# Designing an antibody Fv against human PPT2

PPT2 is a human lysosomal thioesterase. The site considered here is a largely helical surface, with adjoining loops, where aromatic and aliphatic side chains lie among charged ones. All structures and binding effects described below are computed, and none is measured.

Target sequence: SYKPVIVVHGLFDSSYSFRHLLEYINETHPGTVVTVLDLFDGRESLRPLWEQVQGFREAVVPIMAKAPQGVHLICYSQGGLVCRALLSVMDDHNVDSFISLSSPQMGQYGDTDYLKWLFPTSMRSNLYRICYSPWGQEFSICNYWHDPHHDDLYLNASSFLALINGERDHPNATVWRKNFLRVGHLVLIGGPDDGVITPWQSSFFGFYDANETVLEMEEQLVYLRDSFGLKTLLARGAIVRCPMAGISHTAWHSNRTLYETCIEPWLS

Starting Fv: VH: QVQLVQSGAEVKKPGSSVKVSCKASGGTFSSYAIHWVRQAPGQGLEYLGYIIPIFGTANYNEKFKGRVTITADKSTSTAYMELSSLRSEDTAVYYCARVDYDEFGSYGMDVWGQGTMVTVSS VL: DVVMTQSPLSLPVTLGQPASISCRSSQSLVYSDGNTYLNWFQQRPGQSPRRLIYKVSDRDSGVPDRFSGSGSGTDFTLKISRVEAEDVGVYYCMQGTHWPYTFGQGTKLEIK

The two are predicted to dock like this:
Amino acid sequence: SYKPVIVVHGLFDSSYSFRHLLEYINETHPGTVVTVLDLFDGRESLRPLWEQVQGFREAVVPIMAKAPQGVHLICYSQGGLVCRALLSVMDDHNVDSFISLSSPQMGQYGDTDYLKWLFPTSMRSNLYRICYSPWGQEFSICNYWHDPHHDDLYLNASSFLALINGERDHPNATVWRKNFLRVGHLVLIGGPDDGVITPWQSSFFGFYDANETVLEMEEQLVYLRDSFGLKTLLARGAIVRCPMAGISHTAWHSNRTLYETCIEPWLS
Amino acid sequence: QVQLVQSGAEVKKPGSSVKVSCKASGGTFSSYAIHWVRQAPGQGLEYLGYIIPIFGTANYNEKFKGRVTITADKSTSTAYMELSSLRSEDTAVYYCARVDYDEFGSYGMDVWGQGTMVTVSS
Amino acid sequence: DVVMTQSPLSLPVTLGQPASISCRSSQSLVYSDGNTYLNWFQQRPGQSPRRLIYKVSDRDSGVPDRFSGSGSGTDFTLKISRVEAEDVGVYYCMQGTHWPYTFGQGTKLEIK
Repeated sequence: SYKPVIVVHGLFDSSYSFRHLLEYINETHPGTVVTVLDLFDGRESLRPLWEQVQGFREAVVPIMAKAPQGVHLICYSQGGLVCRALLSVMDDHNVDSFISLSSPQMGQYGDTDYLKWLFPTSMRSNLYRICYSPWGQEFSICNYWHDPHHDDLYLNASSFLALINGERDHPNATVWRKNFLRVGHLVLIGGPDDGVITPWQSSFFGFYDANETVLEMEEQLVYLRDSFGLKTLLARGAIVRCPMAGISHTAWHSNRTLYETCIEPWLS
Repeated sequence: QVQLVQSGAEVKKPGSSVKVSCKASGGTFSSYAIHWVRQAPGQGLEYLGYIIPIFGTANYNEKFKGRVTITADKSTSTAYMELSSLRSEDTAVYYCARVDYDEFGSYGMDVWGQGTMVTVSS
Repeated sequence: DVVMTQSPLSLPVTLGQPASISCRSSQSLVYSDGNTYLNWFQQRPGQSPRRLIYKVSDRDSGVPDRFSGSGSGTDFTLKISRVEAEDVGVYYCMQGTHWPYTFGQGTKLEIK
């Protein structure tokens, strides 16, 4: 039988968004137990990411306990950051495949569709003023906002991303790295036509330098220092990169070709 | 020049609700946070919560046990604070305040509304 | 919640003399970014509060240089080097480091 699959949704999202993904899994892996966690839905997805990590941790423990052979995680958008933090803080997780579905793993520096709709002038150059404050860090989007032109503020103010990336010292960093390295495979999915994740290469641990030139994963300091285990995982052959063009941000979990190419092979 | 203009004074009965408005003029409404504090007669300041209009949601002081709701209408540059299940202890002047900042991380309530007196009497 | 304790609660001062107000927090106000989000506000009779000092010691625009802030960690001080008649009012410290944000009880400054 197949390992159970746990699905974690993203910002302003809910479990209903994954109905097509569930259908695909049922067709290719019949009998697979799939749990779409129905926590922090809609506006609750703006709660601090550490609060979300704690809540999701409590929900996954009994599922993992019932599956001693392991589980798989499929984590979408903001949910991929929640999942990566889960893998770091849980010394007893049994995750085989961590499937990161268009997640801003190195952060976000771009206007989302809702920012453009709400404010006709671009806000990305000014959002650091809100996000790198104590009151801004009480909202999840600010927990992973990464302004490459104010990297000193990011490094000092980020209450989440800079910590789980090992970009700022934390007493638990060594333990977090050890826990994360227990994952069997890290499957990175994303693409240039996403339209929300900016740069889209964030889904592959790439990000902007100060000139907004994208540096790929292997050029990032967190990779070179192996701060949370990326270099070790790559050397182990455990990182799978699956870019796909032509998919918008809301379509990753409802595209059959994407599922068959990038997800299905990792659901053993 | 940023100004915050609040709605007028209200007299309410216990158990009812009040909704105070805070209209911003000058500056960009979406680029800052709107904070709400109150001051009972002869007393100090007490913090209720804040909203960052660009995110469309608010953070609340749990002391009010879900009685406070803070919203924003970007089209009118107006924030609202609604307090339900009013008690006599809720009699206070209610202020909205903006948090302005500069490149050096200026964090505090630098622009305040004129205040709205809410009187709760039986 | 972080408790902010001001001392004194009432401060009569002779015109032209210095005044000093103490504020103590129940926890360190140093945030993860290394900044300390301790603010001072002045409320003149019948008016809304006005920010004087932010981040412990930074004076707000338009605030006279006779106002100064100092301190670290849990202990903070607002000083007025020469009190003027317009300084009458209530002074509040406020912490913005730990949610929910909290104020001191206020110090009423009066001219004797």

Numbering is sequential along each chain. Binder residues are marked VH or VL, and unmarked residues belong to PPT2. Initially, CDR-H2 covers a hydrophobic patch around I130 and F139, CDR-L1 lies against P134, N156 and A157, and both chains meet at W135. Each design modifies the best one so far, called the incumbent.

## The VH surface around W135

The first design makes VH H35S in CDR-H1, where the histidine only grazes W135. The predicted effect on binding is a large improvement, and the design becomes the incumbent. Serine also makes little contact, but framework VH Y47 gains a hydrogen bond to W135, and VL Y101 gains one to the P134 backbone. The smaller residue probably lets its neighbours settle around the target tryptophan.

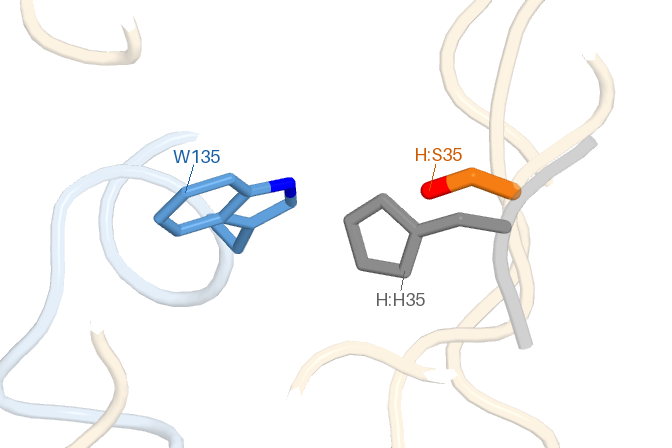
VH H35S near W135, with the old side chain gray, the new one orange and target residues blue. The close-ups each come from a single predicted structure, whose polar contacts are dashed; the text follows the consensus of the predictions, so the two can differ.

VH Y107F removes the hydroxyl from a CDR-H3 tyrosine in marginal contact with W135. Predicted affinity turns out essentially unchanged, and the incumbent stays. Phenylalanine rests against S133 and W135, but both newly gained hydrogen bonds disappear, which may cancel the benefit.

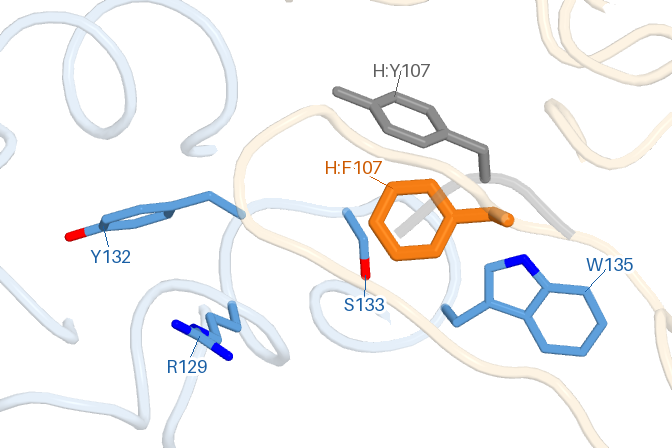
VH Y107F with R129, Y132, S133 and W135.

VH G108A and VH M109F together alter a CDR-H3 glycine that brushes W135 and a methionine without steady target contact. This variant probably binds less avidly than the incumbent, although the prediction is uncertain, and it is dropped. Neither position gains contact, while VH D100 forms a salt bridge with R129. The contacts do not explain a decline.

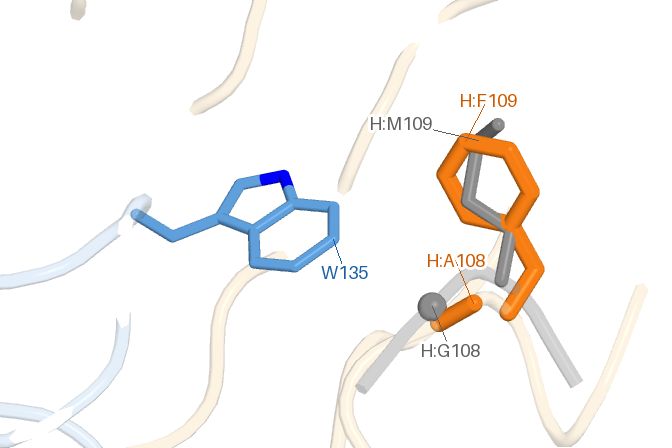
VH G108A and VH M109F with W135.

VH S35I replaces the serine at the edge of W135 with a branched hydrophobic residue. Modelling suggests that this greatly hinders recognition, so serine is retained. The Fv shifts, VH V99 leaves W135, and the two hydrogen bonds that came with serine are lost. Since histidine and isoleucine both fare much worse than serine, the position appears to need a small, perhaps also polar, side chain.

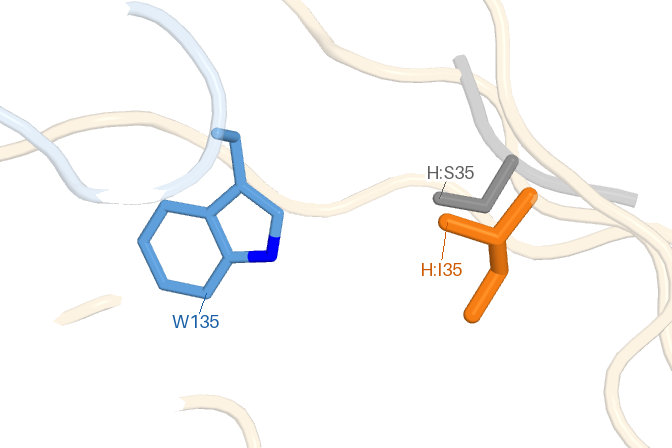
VH S35I with W135.

VH Y50W enlarges a CDR-H2 tyrosine that lies against W135 and F139 and hydrogen-bonds to the W135 backbone. The mutant looks like a large step backward in predicted binding and is discarded. No reliable pose emerges, but tryptophan lacks the hydroxyl and may be too bulky here.

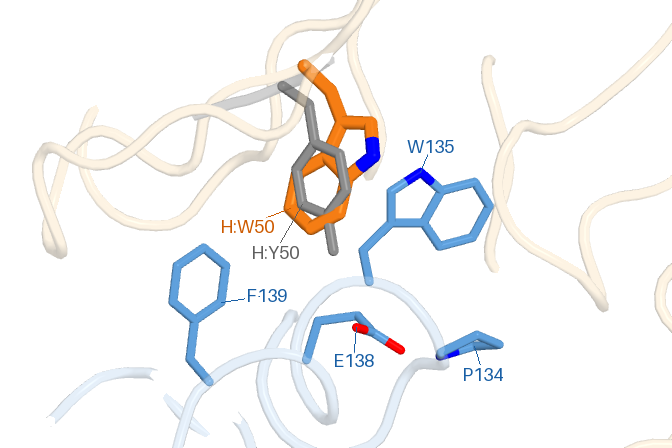
VH Y50W with P134, W135, E138 and F139.

## The loops around P134 and F139

VL T97R lengthens a CDR-L3 residue that scarcely reaches P134. With this change the complex is predicted to be more stable, and the design becomes the incumbent. Arginine itself remains peripheral, but VL Y31 and VL S32 gain hydrogen bonds to the backbones of A157 and N156, respectively. The benefit seems indirect, perhaps through the positioning of CDR-L1.

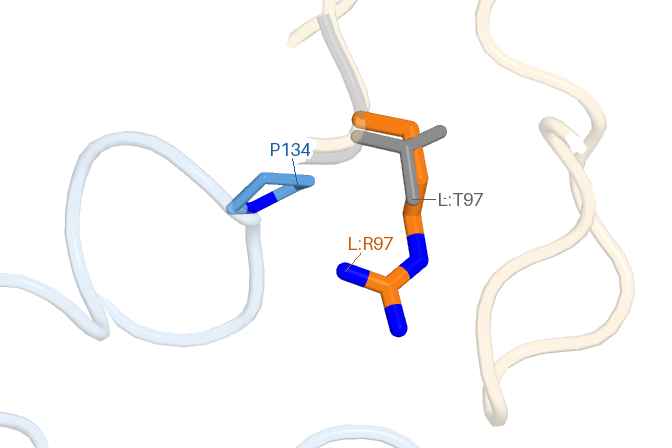
VL T97R with P134.

The next design combines VH A58V, at a residue just touching F139, with the reversion VL R97T near P134. The predicted effect is a severe impairment, and neither change is kept. The Fv cannot be placed with confidence. Losing arginine presumably contributes, and valine may also disturb CDR-H2.

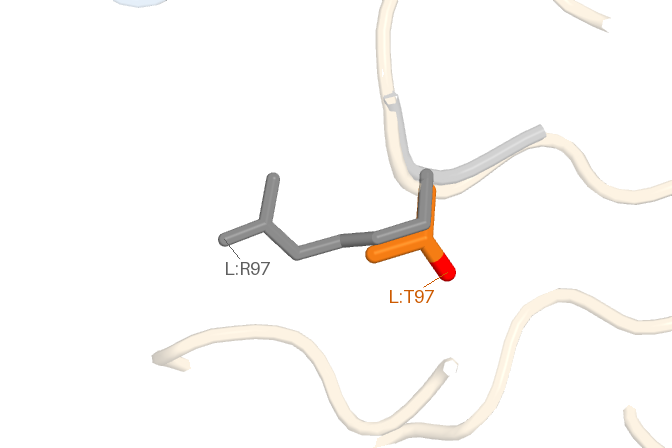
VL R97T, with the old binder laid onto the new pose and no target residues drawn.

VL Y101R replaces a tyrosine that contacts W135 and hydrogen-bonds to the P134 and W135 backbones. Computed affinity turns out about the same, so tyrosine stays. Arginine gives up those bonds but still lies against W135 and forms a salt bridge with E138, apparently an even exchange.

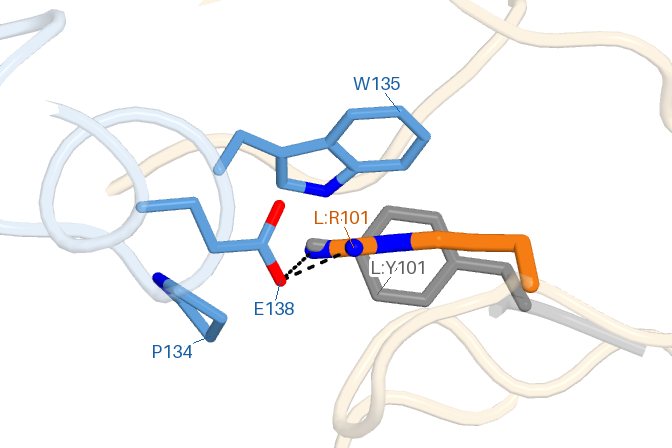
VL Y101R with P134, W135 and E138.

VH S106Y, at a CDR-H3 serine hydrogen-bonded to the R129 backbone, is paired with VL R97T beside P134. The variant is expected to bind less avidly than the incumbent and is set aside. Tyrosine trades the hydrogen bond for packing against I130, S133 and W135. The reversion alone could account for the decline, so the tyrosine is not necessarily harmful.

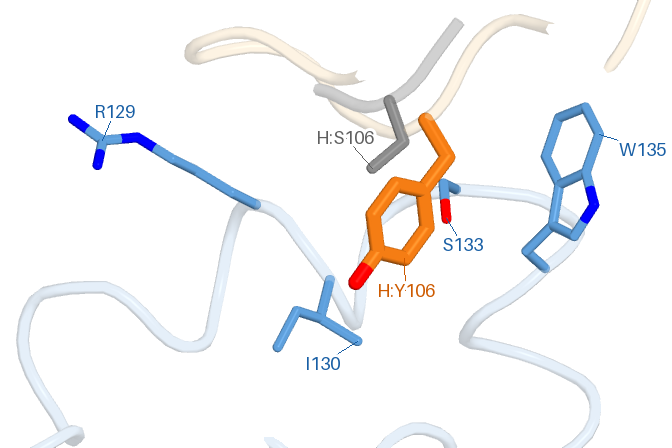
VH S106Y with R129, I130, S133 and W135.

## CDR-L1 and the VH periphery

VL Y31W changes a tyrosine that touches P134 and A157 and hydrogen-bonds to the A157 backbone. Modelling suggests that it enhances recognition, and it joins the incumbent. Tryptophan loses that bond but spreads across Y132, S133, P134, Q137 and A157, while VH Y101 gains a hydrogen bond to the N126 backbone. The broader ring plausibly covers enough surface to outweigh the missing hydroxyl.

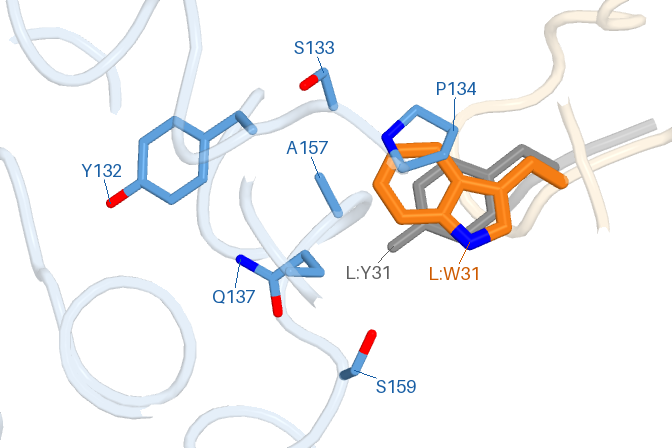
VL Y31W with Y132, S133, P134, Q137, A157 and S159.

VH N59H replaces an asparagine hydrogen-bonded to R47, while VL W31Y and VL R97T restore the starting residues near P134. This mutant looks like a major setback for predicted binding, and the incumbent stands. Histidine engages E138 and F139 instead of R47, and VL Y31 packs only against P134. The reversions undo two earlier gains, which obscures the effect of histidine.

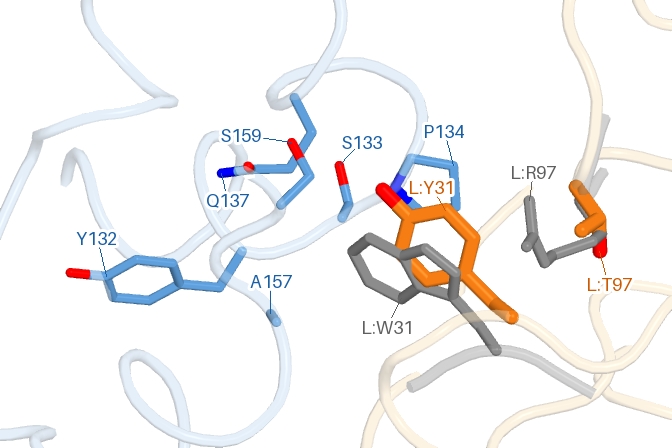
VL W31Y and VL R97T with Y132, S133, P134, Q137 and A157.

VL S32H and VL D33S alter two residues that hydrogen-bond to the N156 backbone. With both, the modelled complex is about as stable as before, and neither is adopted. Histidine reaches A157, S158, S159 and R168, while serine preserves the backbone-to-backbone bond with N156, which needs no particular side chain. The added contacts may only repay the cost of removing water from polar groups.

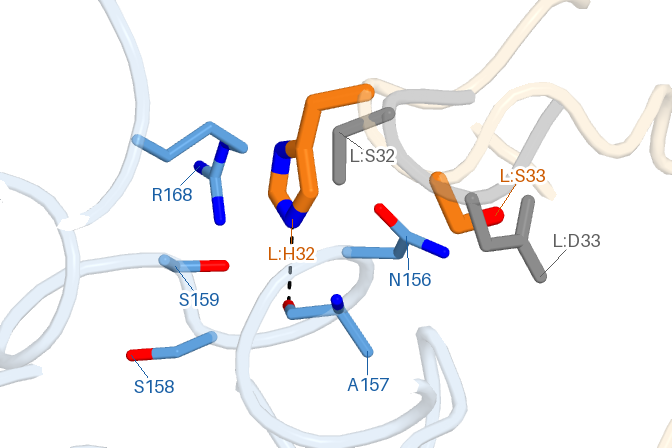
VL S32H and VL D33S with N156, A157, S158, S159 and R168.

VH T57A shortens a threonine lying against L46 and F139, accompanied by VL W31Y and VL R97T near P134. The predicted effect is a large impairment, and the design is dropped. Alanine keeps F139 but loses L46, and VL Y31 covers less surface than tryptophan. Reduced packing on both chains is a plausible cause, although the changes cannot be separated.

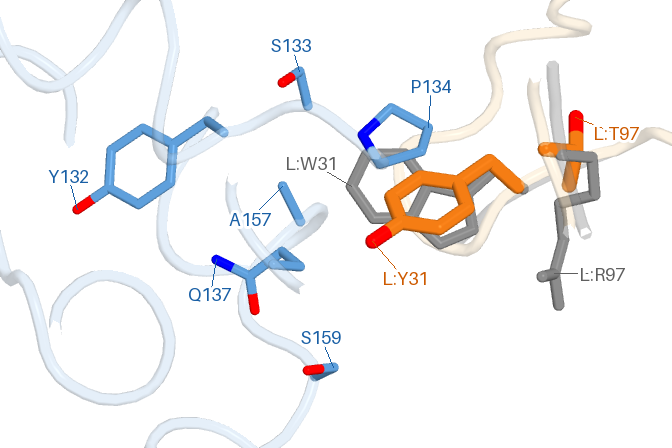
VL W31Y and VL R97T beside Y132, S133, P134, Q137 and A157.

VH E103Y, at a CDR-H3 glutamate that skims Y128 and R129, is likewise combined with VL W31Y and VL R97T. Predicted affinity turns out far lower, and the incumbent remains. There is no dependable pose to interpret, and the reversions prevent a separate judgement of VH Y103.

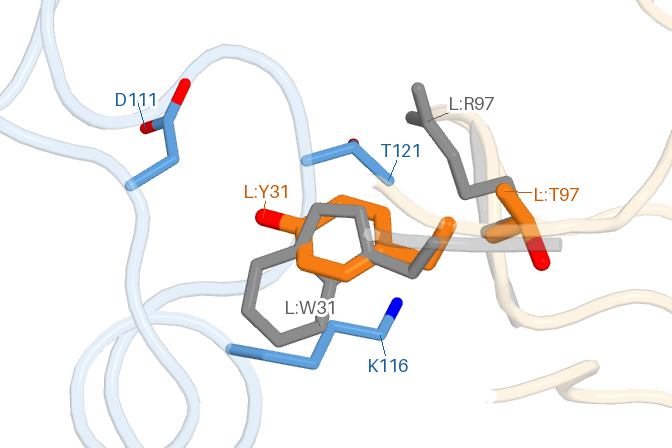
VL W31Y and VL R97T with D111, K116 and T121, the old binder laid onto the new pose.

## The interface as a whole

The best design carries VH H35S, VL T97R and VL Y31W. It has a confidently modelled interface and is predicted to bind far better than the starting Fv.

Final Fv: VH: QVQLVQSGAEVKKPGSSVKVSCKASGGTFSSYAISWVRQAPGQGLEYLGYIIPIFGTANYNEKFKGRVTITADKSTSTAYMELSSLRSEDTAVYYCARVDYDEFGSYGMDVWGQGTMVTVSS VL: DVVMTQSPLSLPVTLGQPASISCRSSQSLVWSDGNTYLNWFQQRPGQSPRRLIYKVSDRDSGVPDRFSGSGSGTDFTLKISRVEAEDVGVYYCMQGRHWPYTFGQGTKLEIK

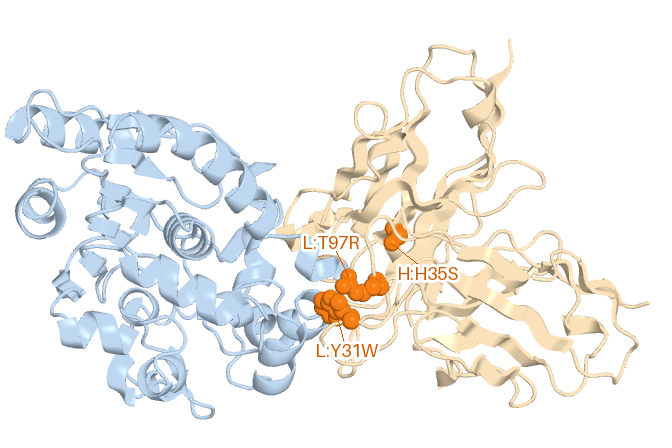
The final complex, with PPT2 pale blue, the Fv pale orange and side chains that differ from the start as orange spheres.

The predictions favor a binder that surrounds P134 and W135 with aromatic, hydrogen-bonding side chains. Tyrosines at VH 47, VH 50 and VL 101 fill this role, although arginine serves about equally at VL 101. A small residue at VH 35, tryptophan at VL 31 and arginine at VL 97 complete the preferred arrangement. VH I52, VH I54 and VH F55 cover the neighbouring hydrophobic patch, though alternatives there are untested.

The predictions disfavor larger residues at VH 35, tryptophan at VH 50 and combinations that undo the VL gains. They also caution against adding contacts for their own sake, especially at the expense of hydrogen bonds around W135.